The target is the ribosomal silencing factor RsfS from Chloroflexota.

Target sequence: MKNSEKDSGSTSAELEVGHASDLKEGNIQPIDPSRSAADLAVNSAANFQAENIHLLDVRGLSDFTDYFVILTATSSRHLRAVASDIEFSLKSEGHVIHHKEGDHTSGWTLLDYGNLIVHLFAPEYREFYDLESAWAEAKILRIIQ

Starting minibinder sequence: MSDRVLTPEEMRKAFKHMLRGLKSNAEYVIENTSSEDAREEVKRFVRRAQARFRRAYPDDKDQ

Co-folded model of the target and the binder:
Amino acid sequence: MKNSEKDSGSTSAELEVGHASDLKEGNIQPIDPSRSAADLAVNSAANFQAENIHLLDVRGLSDFTDYFVILTATSSRHLRAVASDIEFSLKSEGHVIHHKEGDHTSGWTLLDYGNLIVHLFAPEYREFYDLESAWAEAKILRIIQ
Amino acid sequence: MSDRVLTPEEMRKAFKHMLRGLKSNAEYVIENTSSEDAREEVKRFVRRAQARFRRAYPDDKDQ
């Protein structure tokens, strides 16, 4: 149990800043660049109002990536906007995209950063693909509504 | 699903397009990883998606 989700403000967005008084040797975890990229993608998508954002941890289940971020965009234009903002935000933090597939007319886009893969879906495309069912043993590290 | 309902043919075509993209991404991974386990897993991932497509569209000749 941790007390990171207690009273320290709302829900998820808080805590971040460790001042010297808050930084204890045992309380600070090393930064994982792949998890940092995944968190940036989640935060960017949430900031652009994507829905049902899930972060899946597939380490130990797969060797080709570490994390999936799966999200829903409500229209083709929304999907393109979310994808663009994720790309911009990750590039701004030094994460270079490796490969990209799909387009807004297909209702699906894939952004491959190597240790992170982001899937952006229109609603019925997400239902059909059902990525989470394919990774039923994955831990879901974050869910944003 | 927003402002337009896709016809069954448009849906099938869209899913085939997604499968092609998944295969293209798998090829990229295969060319850029040194892990044989990773290559095997990404191929299996694509095959799973293909199986889902065949179940949804059993009349498609791409079997």
């Amino acid at each position: 149990m941790k007390n990171s989700e207690k009273d320290s403000g709302s829900t998820s967005a808080e805590l971040e800043v460790g001042h010297a008084s808050d930084l204890k040797e045992g309380n600070i975890q090393p930064i994982d660049p792949s998890r940092s990229a995944a968190d940036l993608a989640v935060n960017s998508a949430a900031n652009f109002q994507a829905e049902n954002i899930h972060l899946l941890d597939v380490r130990g289940l797969s060797d080709f990536t570490d994390y999936f971020v799966i999200l829903t965009a409500t229209s083709s234009r929304h999907l393109r906007a979310v994808a663009s903002d994720i790309e911009f935000s990750l590039k701004s933090e030094g994460h270079v995209i490796h490969h990209k597939e799909g387009d807004h007319t297909s209702g699906w886009t894939l952004l491959d950063y190597g240790n992170l893969i982001v899937h952006l879906f229109a609603p019925e495309y997400r239902e059909f693909y059902d990525l989470e069912s394919a990774w039923a043993e994955a831990k879901i590290l974050r869910i944003i509504q | 699903m927003s402002d337009r309902v896709l016809t069954p043919e448009e849906m099938r075509k869209a899913f085939k397009h997604m499968l092609r993209g998944l295969k293209s991404n798998a090829e990229y991974v295969i060319e850029n990883t040194s892990s044989e386990d990773a290559r095997e897993e990404v191929k299996r991932f694509v095959r799973r998606a293909q199986a889902r497509f065949r179940r949804a569209y059993p009349d498609d000749k791409d079997q």

All structures and binding effects here are predictions from modelled interfaces, not measurements.

## Mutant 1

Q: With the starting binder as the parent sequence, what do A14F and V29E do together in its first helix?

A: They are predicted to weaken binding. Binder A14 rests against target Y125, and binder V29 grazes target F64 and D112. The mutant cannot be placed reliably on the target. A bulky ring at 14 or an acid near target D112 could be responsible, but the effects are not separated.

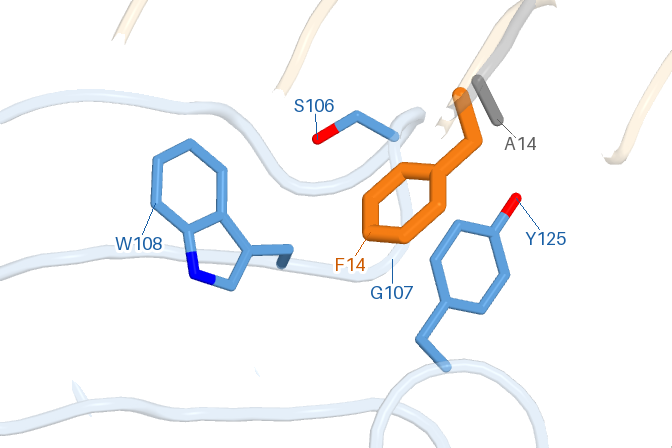
A14F overlaid on the parent pose, with the old side chain gray, the new one orange, and target S106, G107, W108 and Y125 blue. These views use one predicted model apiece and draw its polar contacts as dashes; the text goes by what most predictions agree on, which may be fewer bonds.

## Mutant 2

Q: How does the binder respond to G21A in helix 1?

A: The predicted effect is negative. Binder G21 lightly touches target E101 and W108, and with alanine no dependable binding mode emerges. The helix may pass too close to the target to fit even a methyl group.

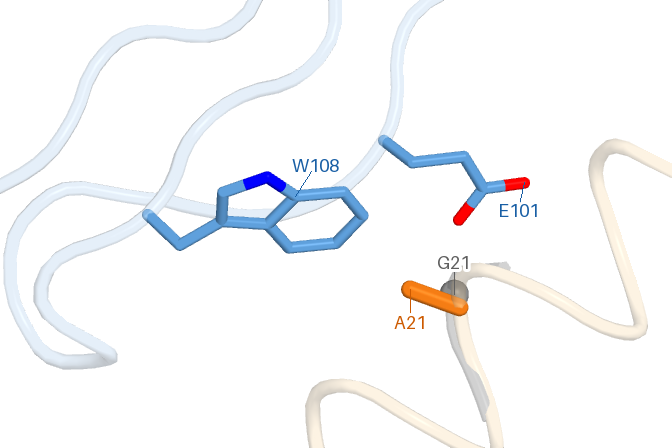
G21A beside target E101 and W108.

## Mutant 3

Q: What follows from M18I in binder helix 1?

A: This replacement is predicted to be damaging. Binder M18 nestles among target W108, F128 and Y129, whereas the mutant's placement is uncertain. Isoleucine is also hydrophobic, but its branched shape probably fits these rings less well than flexible methionine.

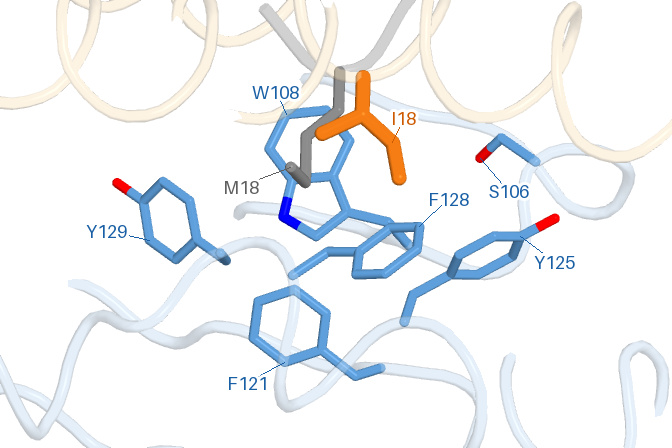
M18I among target W108, F121, Y125, F128 and Y129.

## Mutant 4

Q: What is the effect of A38Q in binder helix 2?

A: Binding is predicted to weaken. Binder A38 lies against target loop residues D63 and F64. The mutant has no trustworthy modelled position, perhaps because the longer, polar glutamine cannot fit there.

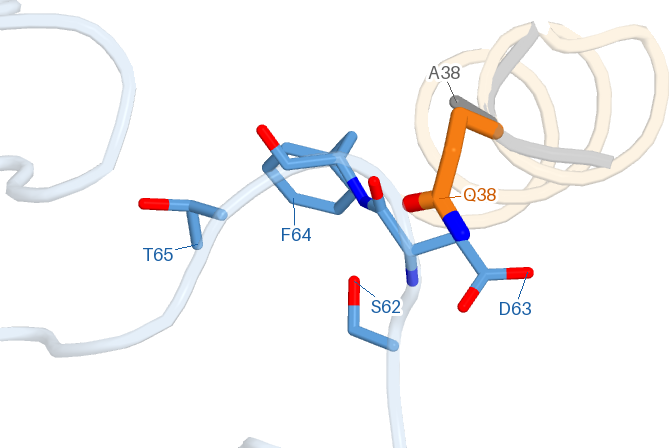
A38Q overlaid on the parent pose near target S62, D63, F64 and T65.

## Mutant 5

Q: How does D37K, in binder helix 2, fare?

A: It is predicted to strengthen binding greatly. Binder D37 holds a negative charge close to target D63. Lysine keeps the contact and forms a salt bridge, while binder S35 gains a hydrogen bond to the same aspartate. Turning repulsion into attraction likely explains the gain. D37K enters the parent sequence.

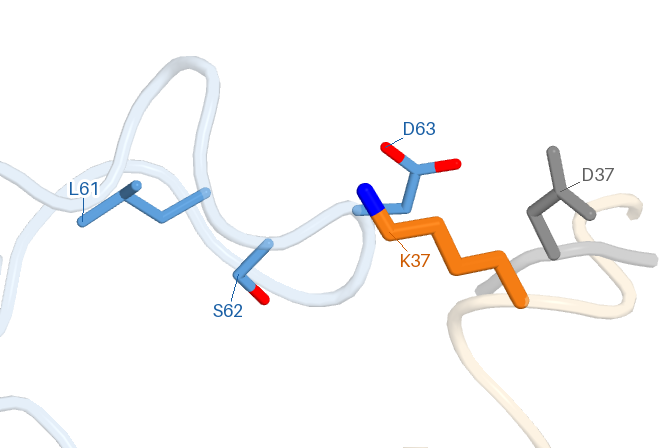
D37K beside target L61, S62 and D63.

## Mutant 6

Q: What does A14V do in helix 1 of the new parent sequence?

A: The predicted effect is strongly negative. Binder A14 contacts target Y125, but with valine the complex cannot be modelled with confidence. Valine is wider and less suited to helices, and either property could matter.

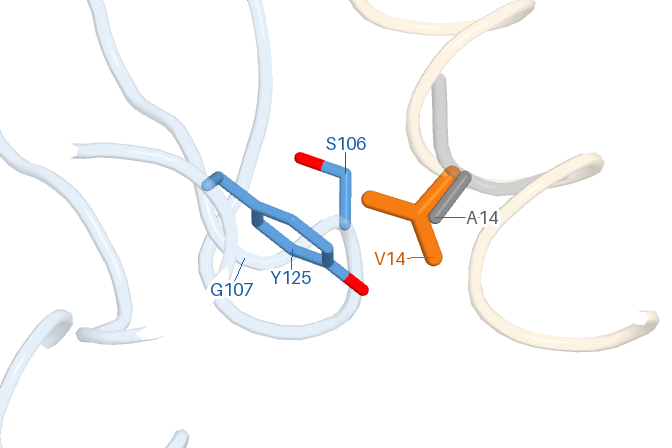
A14V near target S106, G107 and Y125.

## Mutant 7

Q: What happens with R48Y in binder helix 2?

A: It is predicted to be very damaging. Binder R48 hydrogen bonds to target S133 and the backbone of target Y129 and D130, and leans on target A134. Tyrosine preserves all but the S133 bond. Binder R52 also loses its salt bridge to target D130, so part of the cost may be indirect.

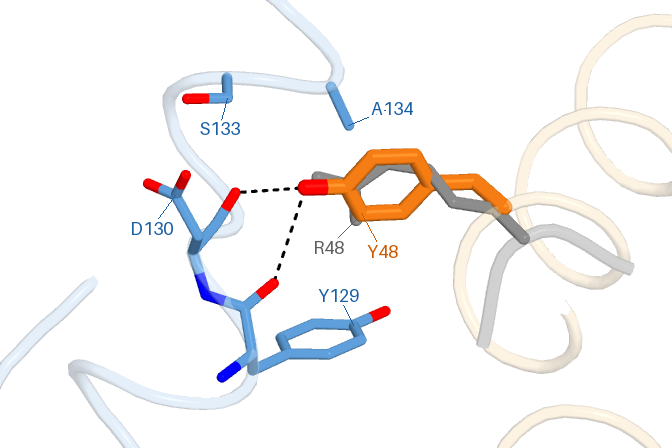
R48Y with target Y129, D130, S133 and A134.

## Mutant 8

Q: How does the binder fare with A14V in helix 1 plus R52V in helix 2?

A: The pair is predicted to weaken binding sharply. Binder A14 touches target Y125, while binder R52 bonds to the backbone of target F128 and pairs with target D130. No reliable complex emerges. Valine cannot form that salt bridge, but A14V alone is already very damaging in the predictions, leaving R52V's share unknown.

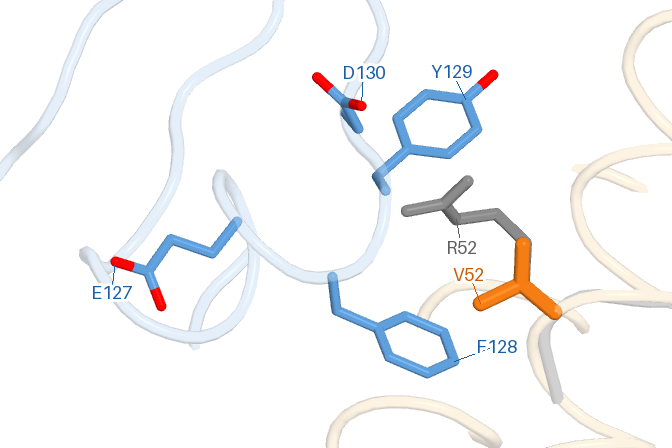
R52V overlaid on the parent pose near target E127, F128, Y129 and D130.

## Mutant 9

Q: What comes of A38M in binder helix 2?

A: A large negative effect is predicted. Binder A38 fits against target D63 and F64, while the mutant finds no convincing arrangement. Since polar glutamine and nonpolar methionine both fare poorly, size is the likelier problem.

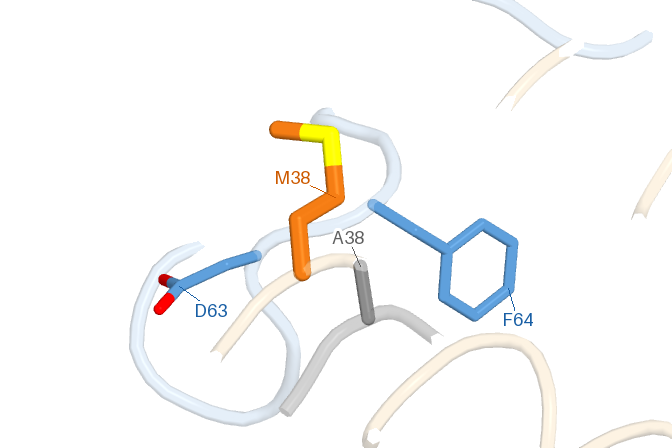
A38M beside target D63 and F64.

## Mutant 10

Q: What does G21A do in helix 1 when the binder carries K37?

A: It is predicted to weaken binding greatly. Alanine presses on target E101 and W108, which glycine only brushes. However, hydrogen bonds disappear between binder N25 and target H99, and between binder R48 and the backbone of target D130. The methyl group may nudge the binder out of alignment.

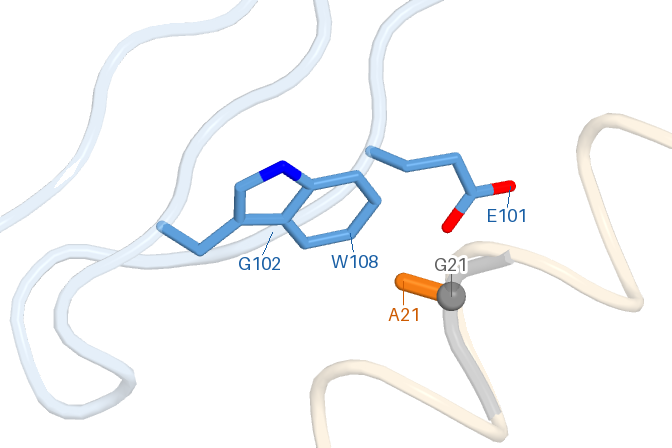
G21A with target E101, G102 and W108.

## Mutant 11

Q: How do G21K in binder helix 1 and R48A in helix 2 act together?

A: They are predicted to be highly damaging, and the mutant's contacts are uncertain. Lysine may crowd target E101 and W108, which binder G21 skims. Alanine cannot reproduce the side-chain hydrogen bonds of binder R48 around target Y129, D130 and S133. Either replacement could contribute.

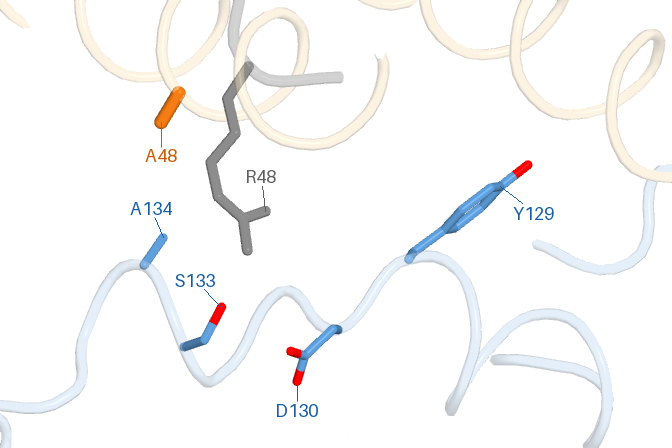
R48A near target Y129, D130, S133 and A134.

## Mutant 12

Q: What results from S24R in binder helix 1 with E41S in helix 2?

A: The combination is predicted to be advantageous. Binder R24 forms a salt bridge with target E101, where serine offers a hydrogen bond. Binder S41 gives up glutamate's contacts with target S62 and F64 but keeps a bond to the backbone of target D63.

Elsewhere, binder M11 shifts from target E124 to F128, binder M18 reaches target F121, and binder S35 and K37 lose their polar links to target D63. The new charge pair may outweigh the losses, though neither replacement is tested alone. Both join the parent sequence.

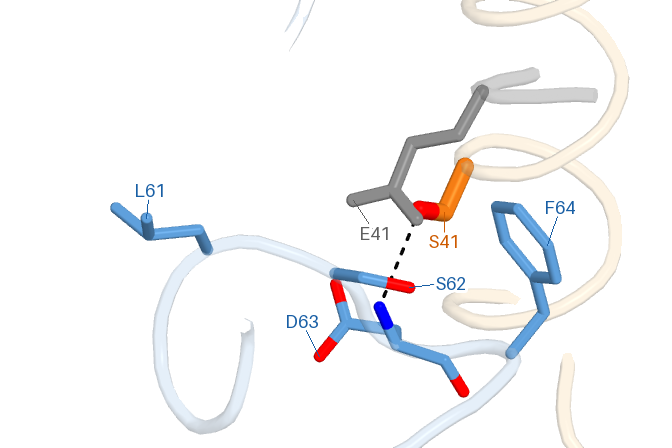
E41S beside target L61, S62, D63 and F64.

## Mutant 13

Q: How does this parent sequence respond to G21Y in helix 1?

A: Much weaker binding is predicted. Binder G21 sits just within reach of target E101 and W108, and the tyrosine mutant has no well-defined placement. As with alanine, lack of room is a plausible cause.

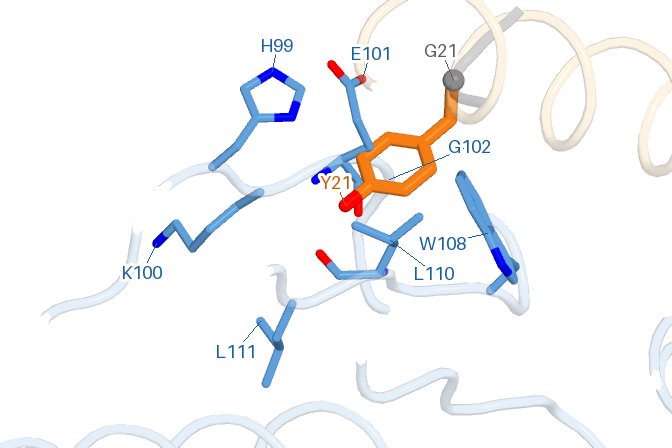
G21Y overlaid on the parent pose near target H99, E101, W108 and L110.

## Mutant 14

Q: What is the outcome of K37R in binder helix 2?

A: It is predicted to be tolerated, with essentially no change. Binder K37 touches target D63, and arginine adds a salt bridge there, while binder M11 regains target E124. These additions bring no clear benefit, suggesting that either positive residue serves. The parent sequence keeps K37.

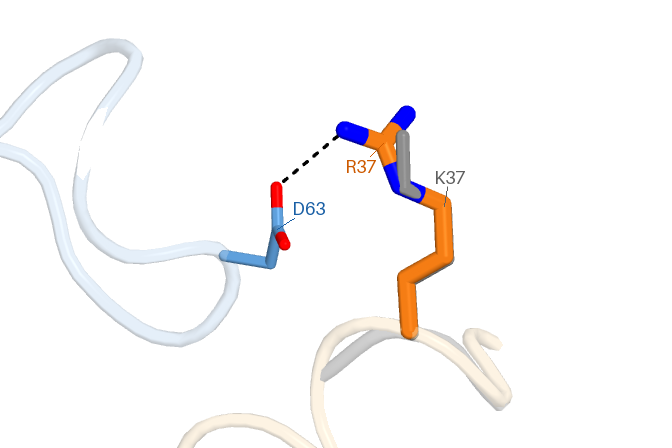
K37R beside target D63.

## Mutant 15

Q: What does V29L do in binder helix 1?

A: Its predicted effect is strongly negative. Binder V29 makes only glancing contact with target F64 and D112, whereas leucine settles against F64. The contacts do not explain the loss.

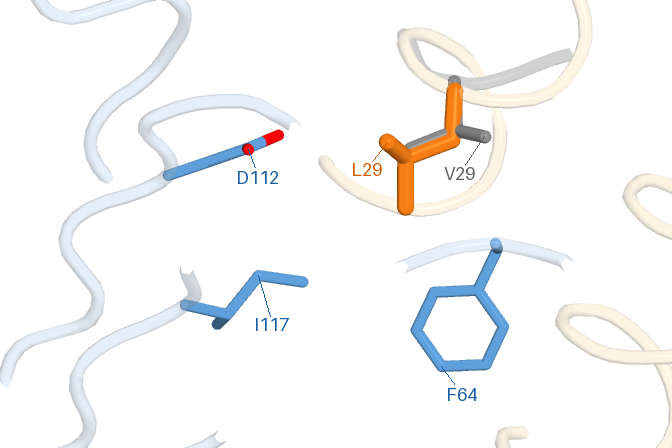
V29L near target F64, D112 and I117.

## Mutant 16

Q: What happens with R48F in binder helix 2?

A: Binding is predicted to strengthen. In this parent sequence, binder R48 merely grazes target A134. Phenylalanine lies against target S133 and A134, and binder M18 trades target F121 for L131. The ring probably covers this helical surface better. Tyrosine's poor showing may reflect its hydroxyl or the earlier parent, where arginine has hydrogen bonds to lose. R48F is carried forward.

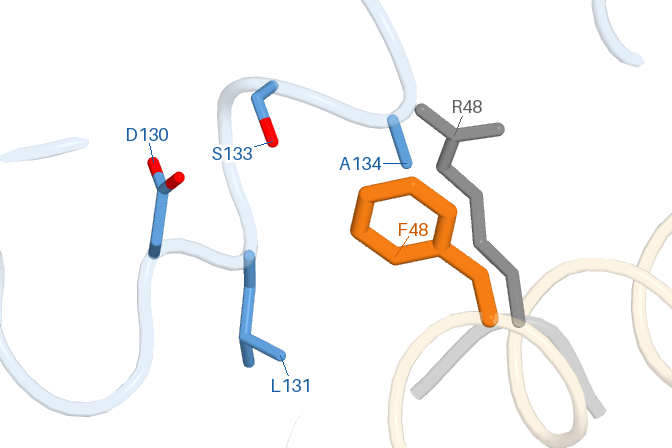
R48F with target D130, L131, S133 and A134.

## Mutant 17

Q: How does the binder fare with N25Y in helix 1 and F48R in helix 2?

A: The pair is predicted to be very damaging. Binder N25 hydrogen bonds to target H99 and D112. Tyrosine loses those bonds, though it touches target F64, H99, L110, D112 and I117. Binder R48 drops the ring's contact with target S133 and bonds to the backbone of target A134. Undoing R48F and losing asparagine's bonds may both contribute.

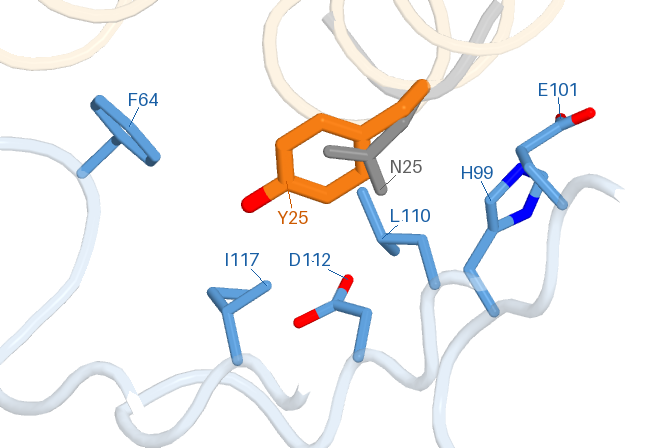
N25Y among target F64, H99, L110, D112 and I117.

## Mutant 18

Q: What follows from V29Y in binder helix 1?

A: It is predicted to weaken binding. Binder V29 now rests on target F64. Tyrosine also reaches target I117 and hydrogen bonds to target D112 and the backbone of target G114. Elsewhere, the backbone of binder F15 bonds to target Y129, and binder F45 meets target F68. These gains do not account for the result.

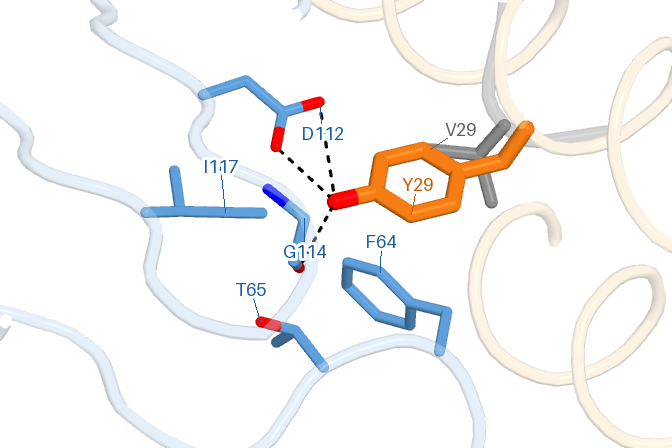
V29Y with target F64, D112, G114 and I117.

## Mutant 19

Q: What is the effect of M18L in binder helix 1?

A: The predicted effect is large and negative. Leucine, like methionine, contacts target W108, Y129 and L131, and binder R52 gains contact with target Y129. The partners alone offer no explanation, but taken with M18I, the result suggests that this site prefers an unbranched chain.

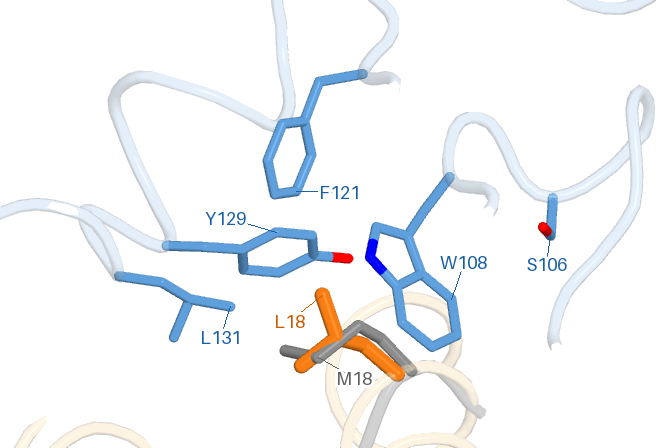
M18L among target W108, F121, Y129 and L131.

## What the target wants

The best design overall is mutant 16, which carries S24R, D37K, E41S and R48F. It is predicted to bind far better than the starting binder, and its interface is modelled with confidence.

Final sequence: MSDRVLTPEEMRKAFKHMLRGLKRNAEYVIENTSSEKARESVKRFVRFAQARFRRAYPDDKDQ

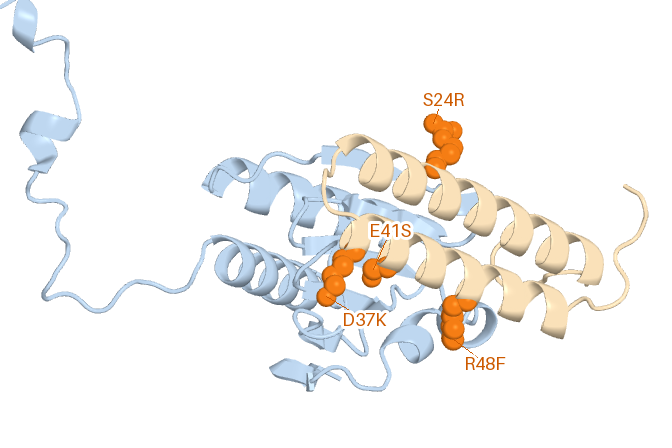
The final complex, with the target pale blue, the binder pale orange and side chains that differ from the start as orange spheres.

The predictions favor a hydrophobic face spanning both binder helices. Binder M11, F15, M18 and L22 cover the aromatic patch of target W108, F128 and Y129, with methionine preferred at 18. Binder V42 and F45 meet target F64, and phenylalanine at binder position 48 covers target S133 and A134. Of these positions, only 18 and 48 are varied, so the others' roles rest on modelled contacts.

Around this face, the predictions favor positive residues opposite the target's acids. The clearest case is lysine or arginine at binder position 37, facing target D63. Binder R52 pairs with target D130, and binder R24, favored together with S41, pairs with target E101. Binder N25 supplies hydrogen bonds to target H99 and D112.

Where the helices approach the target closely, the predictions favor keeping the binder's small residues: glycine at 21, alanine at 14 and 38, and valine at 29. They argue against enlarging these, branching the side chain at 18, or placing an acid at 37. Added contacts alone do not ensure stronger predicted binding.